# A minibinder on the surface of GP68

The binder covers a patch of GP68, from Comamonadaceae, made up of the target's N-terminal tail, a loop running into a helix, and a neighbouring helical face. Arginines lie beside leucines here, offering both positive charge and nonpolar surface.

Target sequence: MRAKPATLAGMLDYDTPAIYTFLRMRIPGLLSTEGAVGIGWKRGGVLVAGAVFEQHNGRTVWAHVAIDAPLSRRFLRAFLDYPFAVCAVDALRGYVLASNTRLRALARRLGAVEEAVLAGAARDGGDVVVCTLWRGNLKHDTLAQH

Starting 70-residue binder: DDDDDYEAYLIIIYINGKRKRVFVYEKGFDIYYILDGETYSVDVVLIEDVVEELYEEYGFDRVEEIRRLR

This is the structural model for those sequences.
Amino acid sequence: MRAKPATLAGMLDYDTPAIYTFLRMRIPGLLSTEGAVGIGWKRGGVLVAGAVFEQHNGRTVWAHVAIDAPLSRRFLRAFLDYPFAVCAVDALRGYVLASNTRLRALARRLGAVEEAVLAGAARDGGDVVVCTLWRGNLKHDTLAQH
Amino acid sequence: DDDDDYEAYLIIIYINGKRKRVFVYEKGFDIYYILDGETYSVDVVLIEDVVEELYEEYGFDRVEEIRRLR
């Protein structure tokens, strides 16, 4: 029999305007898109991770994401369920700073590929990586546990 | 087959002056740990985040060691 969970309580957040505010502090130049859907993770009433989903064209949706705290499994599940279960797209794409080695490693573990490198595209002159997660490459069994 | 899809770690921490051995198991994105013979789940997906969650839960005095077992 399992004892109690060891993590602090957290909760999903769907206040898209607030999530955009969180993201703009971490992704310079991010513009709000009408009709975008936000998913965030709060701990102690404060956003500590968030994503917005934009540019849904029926096959791909793009996400902008920032994660400030230990990455919650519940947040990750919600983040992946939106494109692949709710939108039912074939691919999730996002821009990741090449310097963000934590997020790049996570994307790779999820089954994403680094489709392109945009040389010097970051505000600081660094590279930007286009990460693409195809539905068929998603490590679904790992995240399907309840 | 003994399941070669998991990782195992040992984290040694001190809680109220007592040395504790925390065995951590990671399979895909599921992480759990064993402390004092009891099994606990954690809501983190990255092994490097487990130490922070242990600190939040127990308030340990210090970390002596973090070592991969497999």

Every structure and outcome here is a model's prediction, plausible but unchecked by experiment. Each mutant is compared with the parent, the best design so far, and replacements are always in the binder.

## The first helix and the loop at position 29

What does D49→V do, given that D49 packs on target P70, hydrogen-bonds to the L71 backbone and forms a salt bridge with R102?

Result: Predicted affinity is far lower, and the model cannot place the binder reliably. Valine can make neither polar interaction, which probably removes an anchor.

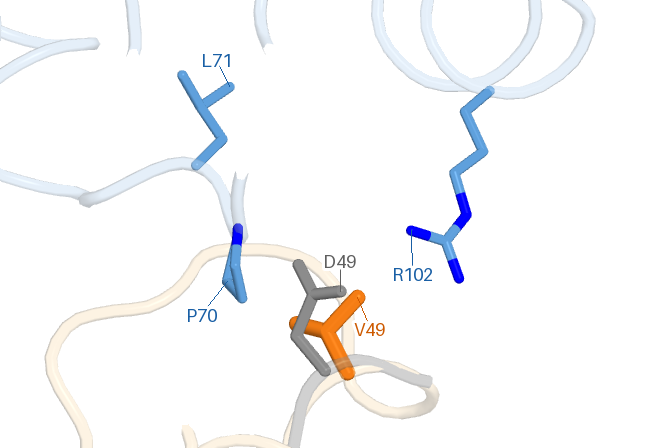
D49→V beside target P70, L71 and R102, with the old side chain gray, the new one orange and target residues blue. These views use one predicted model apiece and draw its polar contacts as dashes; the discussion ignores those that don't recur across predictions.

Binder F29 rests on target R109, L110, T142 and L143. How does F29→W compare?

Result: The mutant is a better predicted binder and becomes the parent. W29 lies against target L106, R109, L110, H140 and D141 and hydrogen-bonds to the K139 backbone. Its broader ring and NH group plausibly outweigh two hydrogen bonds lost elsewhere.

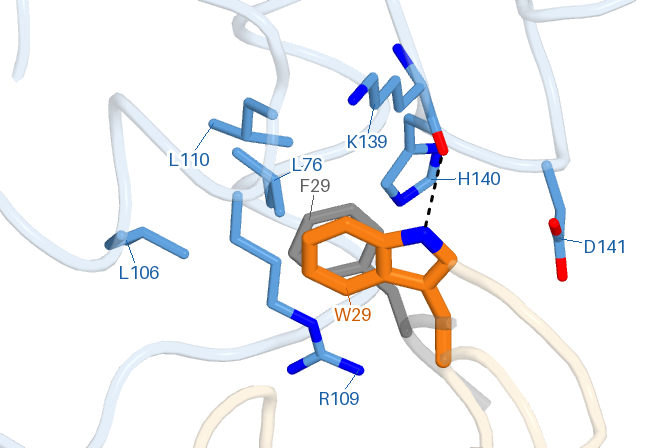
F29→W among target L106, R109, L110 and K139 to D141.

With W29 now covering that patch, what follows from W29→D?

Result: It comes out far behind in the prediction, with no dependable placement. A short, charged side chain is presumably ill suited to covering leucines.

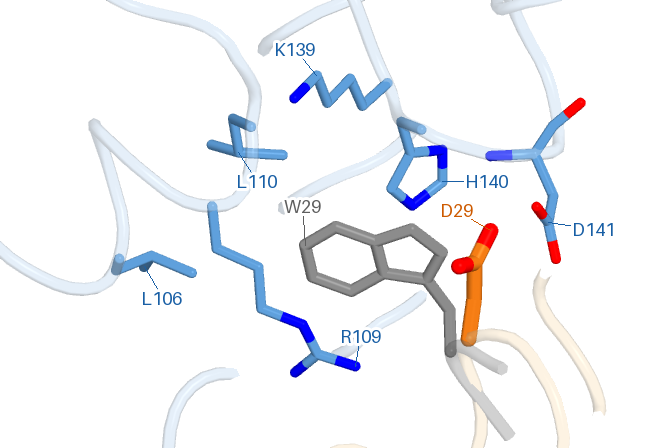
W29→D, laid onto the earlier pose, near target L106, R109 and L110.

## The N-terminus and the fourth strand

Does D1→Y matter, at a binder terminus with no lasting target contact?

Result: Predicted affinity is about the same, so the parent stays. Y1 finds no steady partner either.

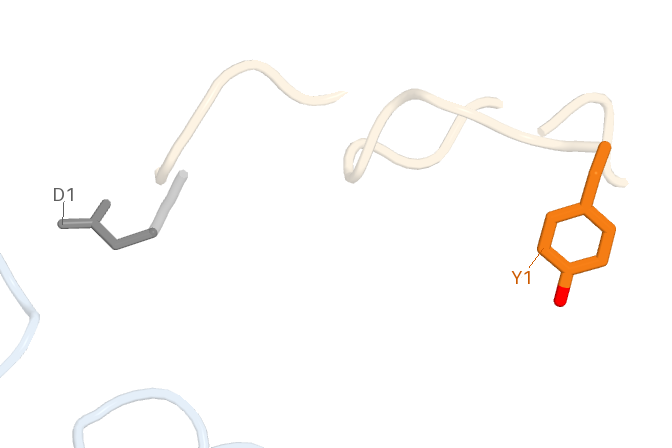
D1→Y, with the old binder laid onto the new pose and no target residue close enough to draw.

What about Y9→I, S41→E and L46→F together? Y9 has no steady target contact, S41 pairs backbone to backbone with target K4 and A6, and L46 grazes target R102 and L106.

Result: The mutant comes out ahead in the prediction, and all three carry forward. E41 forms a salt bridge with target R73, F46 packs on target L71, R102 and L106, and I9 stays out of contact. Charge pairing and fuller packing could both help, but their shares cannot be separated.

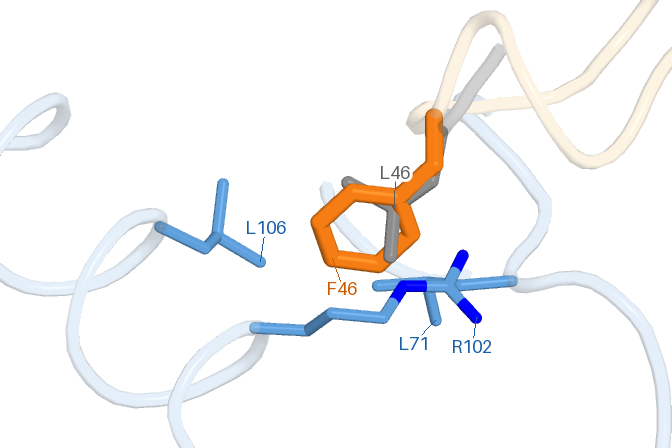
L46→F against target L71, R102 and L106.

Binder V42 hydrogen-bonds through its backbone to target R73. Does V42→I change things?

Result: The prediction is essentially level, and valine stays. I42 only brushes target A6 and R73, so its extra carbon seems to add little.

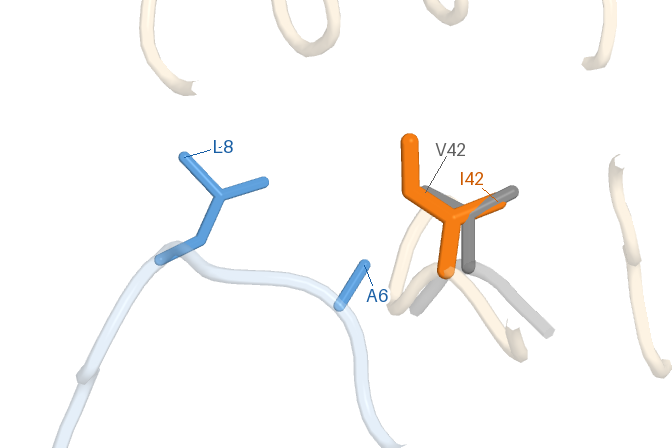
V42→I near target A6 and L8.

How do D43→E, E52→F and E53→M fare? D43 hydrogen-bonds to target S72 and the R73 and R74 backbone, and pairs with R73's charge. E52 rests on target P70, and E53 forms a salt bridge with target R43.

Result: Predicted affinity is lower. E43 gains a salt bridge with target R74 but loses the S72 bond. F52 still meets P70, while M53 lies along target A6 to L8. Losing the short aspartate's fit or the R43 pairing may be responsible.

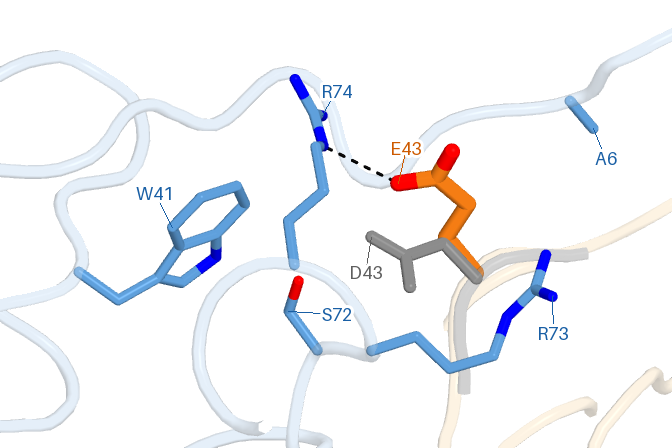
D43→E beside target S72, R73 and R74.

What happens with W29→D, Y40→V and E53→Y? W29 covers the target's L106 and L110 patch, Y40 lies on target K4 and P5, and E53 pairs with target R43.

Result: This is a poorer predicted binder, and it sits differently. D29 makes a backbone hydrogen bond to target R73, V40 touches target A6, and Y53 packs on A6 and R43 without a salt bridge. Losing tryptophan likely contributes, since W29→D alone is also unfavorable.

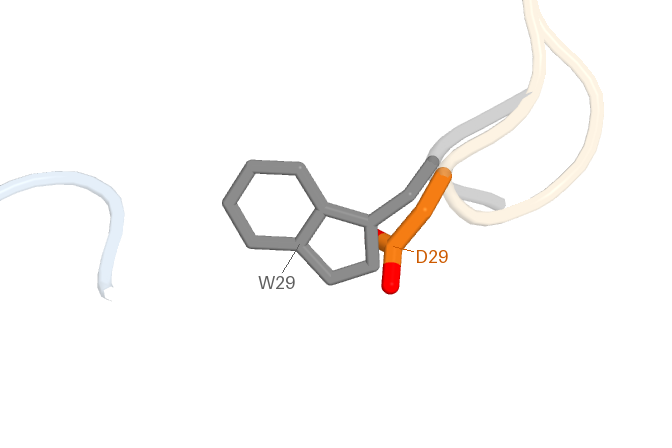
W29→D, with the old binder laid onto the new pose and no target residue within drawing range.

T39 skims target R2, E41 pairs with target R73, and F46 covers target L71, R102 and L106. What do T39→W, E41→W and F46→V bring?

Result: The mutant falls behind in the prediction. Both new tryptophans make backbone hydrogen bonds with the target's tail and pack on target M1 and R73 respectively, but V46 scarcely reaches R102. The gains may not repay the lost salt bridge and aromatic packing.

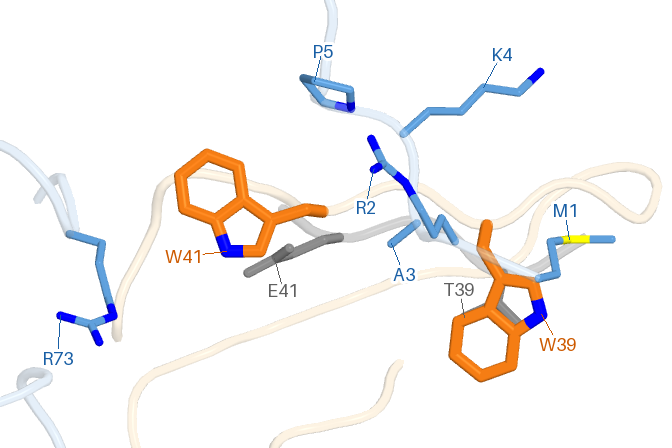
E41→W and T39→W near target M1 to P5 and R73.

And V42→T, F46→Q and E57→R? V42 has its backbone bond to target R73, F46 its contacts with target L71, R102 and L106, and E57 lies on target P5 and A6, hydrogen-bonding to the A6 and T7 backbone.

Result: Predicted affinity drops. T42 makes only glancing contact, Q46 hydrogen-bonds to R102 but leaves the leucines, and R57 merely packs on T7. Reduced nonpolar cover is one possible cause among several.

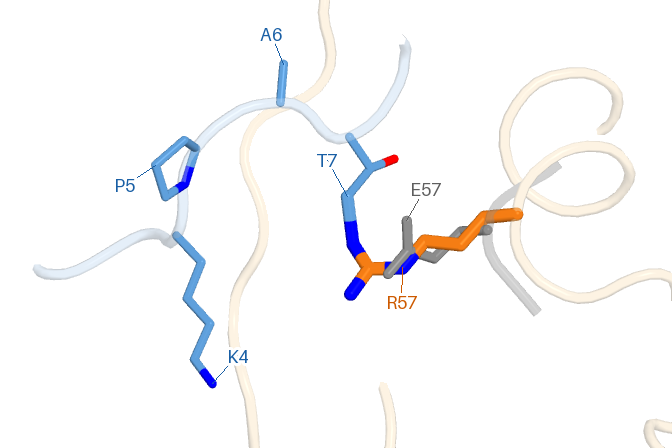
E57→R beside target K4 to T7.

Binder E38 hardly reaches target R2. What does E38→Y offer?

Result: The mutant is a comparable predicted binder, and the parent is kept. Y38 has no steady contact, suggesting little rides on this edge position.

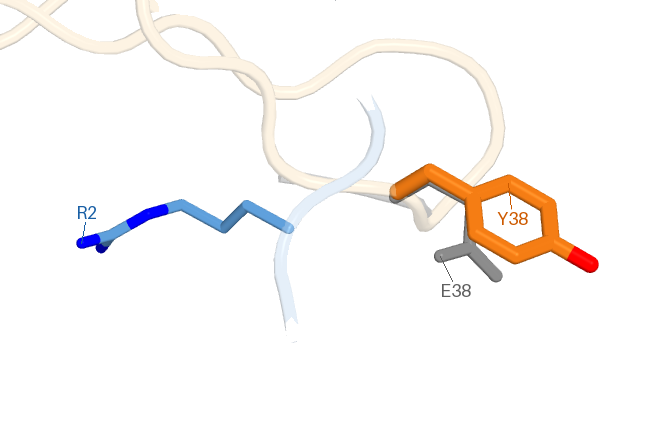
E38→Y near target R2.

## Around the target's R109 helix

W29 packs on target L106, R109, L110, D141 and T142. What if it becomes another aromatic, with W29→Y?

Result: Predicted affinity is much lower. The binder shifts, Y29 touches only D141, and binder G28 loses its backbone bond to R109. Since phenylalanine also sits on this patch, tyrosine's hydroxyl may be what fits badly.

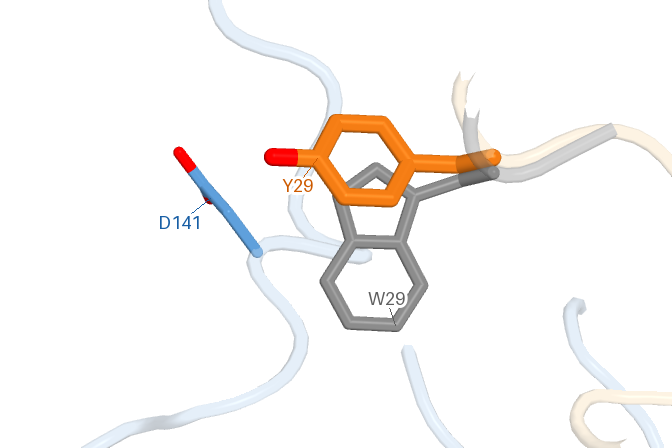
W29→Y near target D141, with the old binder laid onto the new pose.

How do E26→R, V51→I and E52→T compare? In this parent E26 grazes target R109, V51 has no steady target contact, and E52 packs on target P70.

Result: The mutant is a better predicted binder and becomes the parent. T52 keeps the P70 contact, I51 makes none, and R26 puts a positive charge near positive R109. These contacts do not explain the gain.

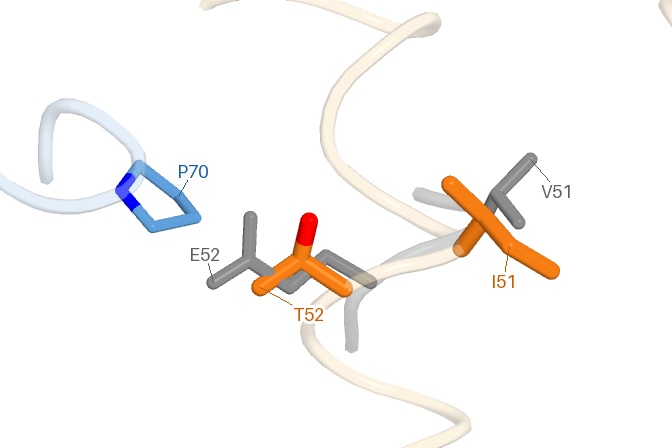
E52→T and V51→I near target P70.

Now R26 sits near target R109, E38 forms a salt bridge with target K4, and F46 covers target L71, R102 and L106. What do R26→Y, E38→L and F46→L do?

Result: They leave the mutant far behind in the prediction. Y26 just brushes R109, L38 just brushes target M1, and L46 keeps only L106. Thinner packing and the missing salt bridge may both contribute.

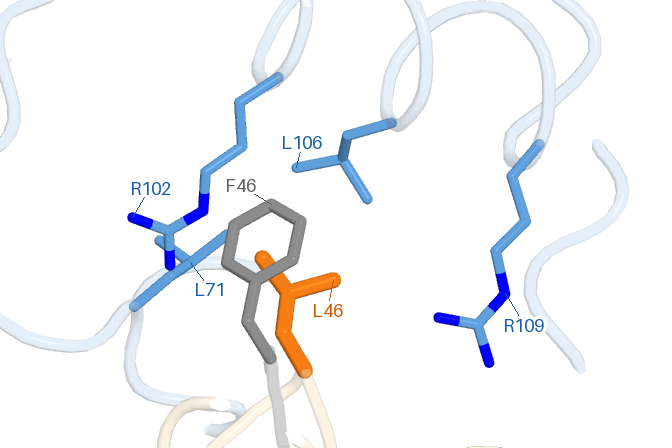
F46→L among target L71, R102, L106 and R109.

What about W29→S, D30→G and E38→D? W29 packs on target L106, R109, L110, T142 and L143 and hydrogen-bonds to T142, while D30 and E38 form salt bridges with target R73 and K4 respectively.

Result: This is a poorer predicted binder. D38 preserves its salt bridge, but G30 loses contact and S29 has only a backbone bond to R73. Uncovering the leucines is a likely cost.

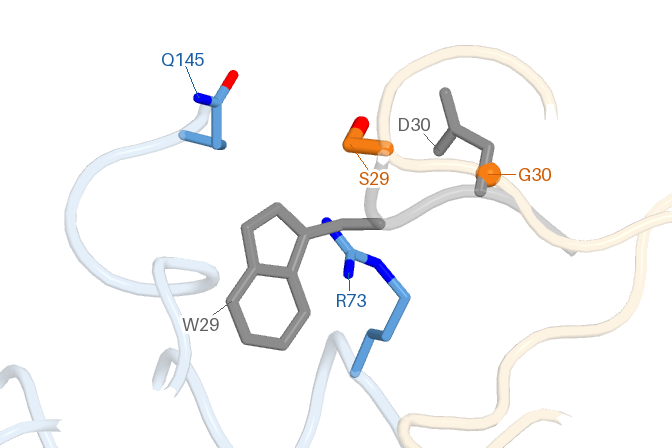
W29→S and D30→G near target R73 and Q145, with the old binder laid onto the new pose.

How does W29→D fare alone in this parent, where W29 holds the leucine patch and target T142?

Result: Predicted affinity falls steeply. D29 forms salt bridges with target R73 and R77, but leaves the patch, and binder G28 loses its bond to R109. Charge pairing apparently cannot replace the ring's packing.

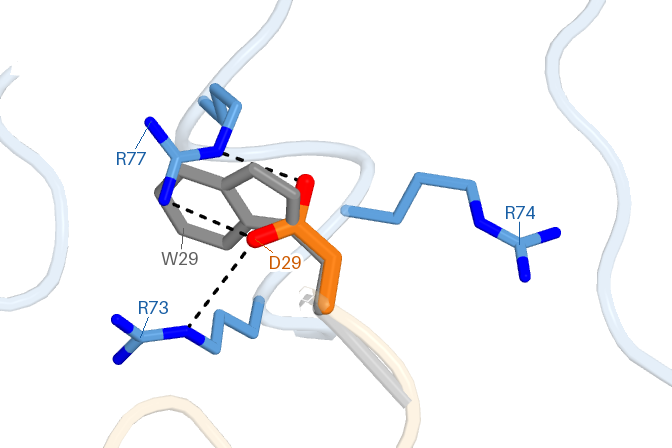
W29→D near target R73, R74 and R77, with the old binder laid onto the new pose.

## What the target wants

The best design carries Y9→I, E26→R, F29→W, S41→E, L46→F, V51→I and E52→T. It is a far better predicted binder than the start, with a confidently modelled interface.

Final sequence: DDDDDYEAILIIIYINGKRKRVFVYRKGWDIYYILDGETYEVDVVFIEDVITELYEEYGFDRVEEIRRLR

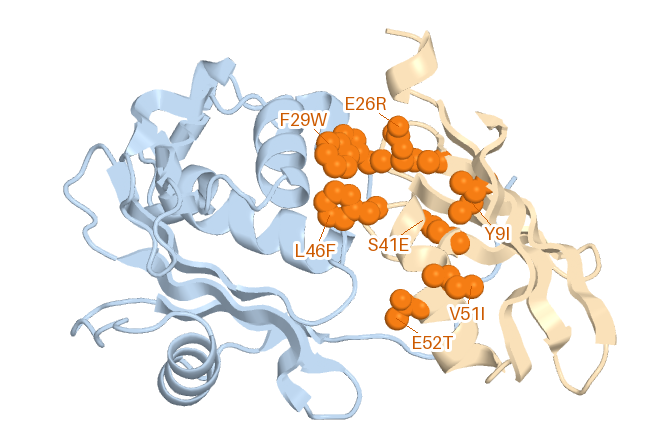
The final complex, with the target pale blue, the binder pale orange and the side chains that differ from the start as orange spheres.

The predictions most clearly favor tryptophan at binder position 29, covering target L106, R109 and L110, and aspartate at 49, pairing with target R102. They also lean toward phenylalanine at 46 over target L71 and L106, aspartate at 43 by target S72, and glutamate at 53 by target R43, though these are tested only in combination.

In the final model, binder D30 pairs with target R73, while backbone hydrogen bonds join binder T39 and E41 to the target's tail, V45 to target L71, and G28 to target R109. Binder positions 1, 38 and 42 tolerate the single replacements tried.

The predictions argue against aspartate or tyrosine at 29, valine at 49 and, less certainly, smaller or polar side chains at 46. This arginine-rich surface appears to welcome well-placed acids, provided its leucines stay covered.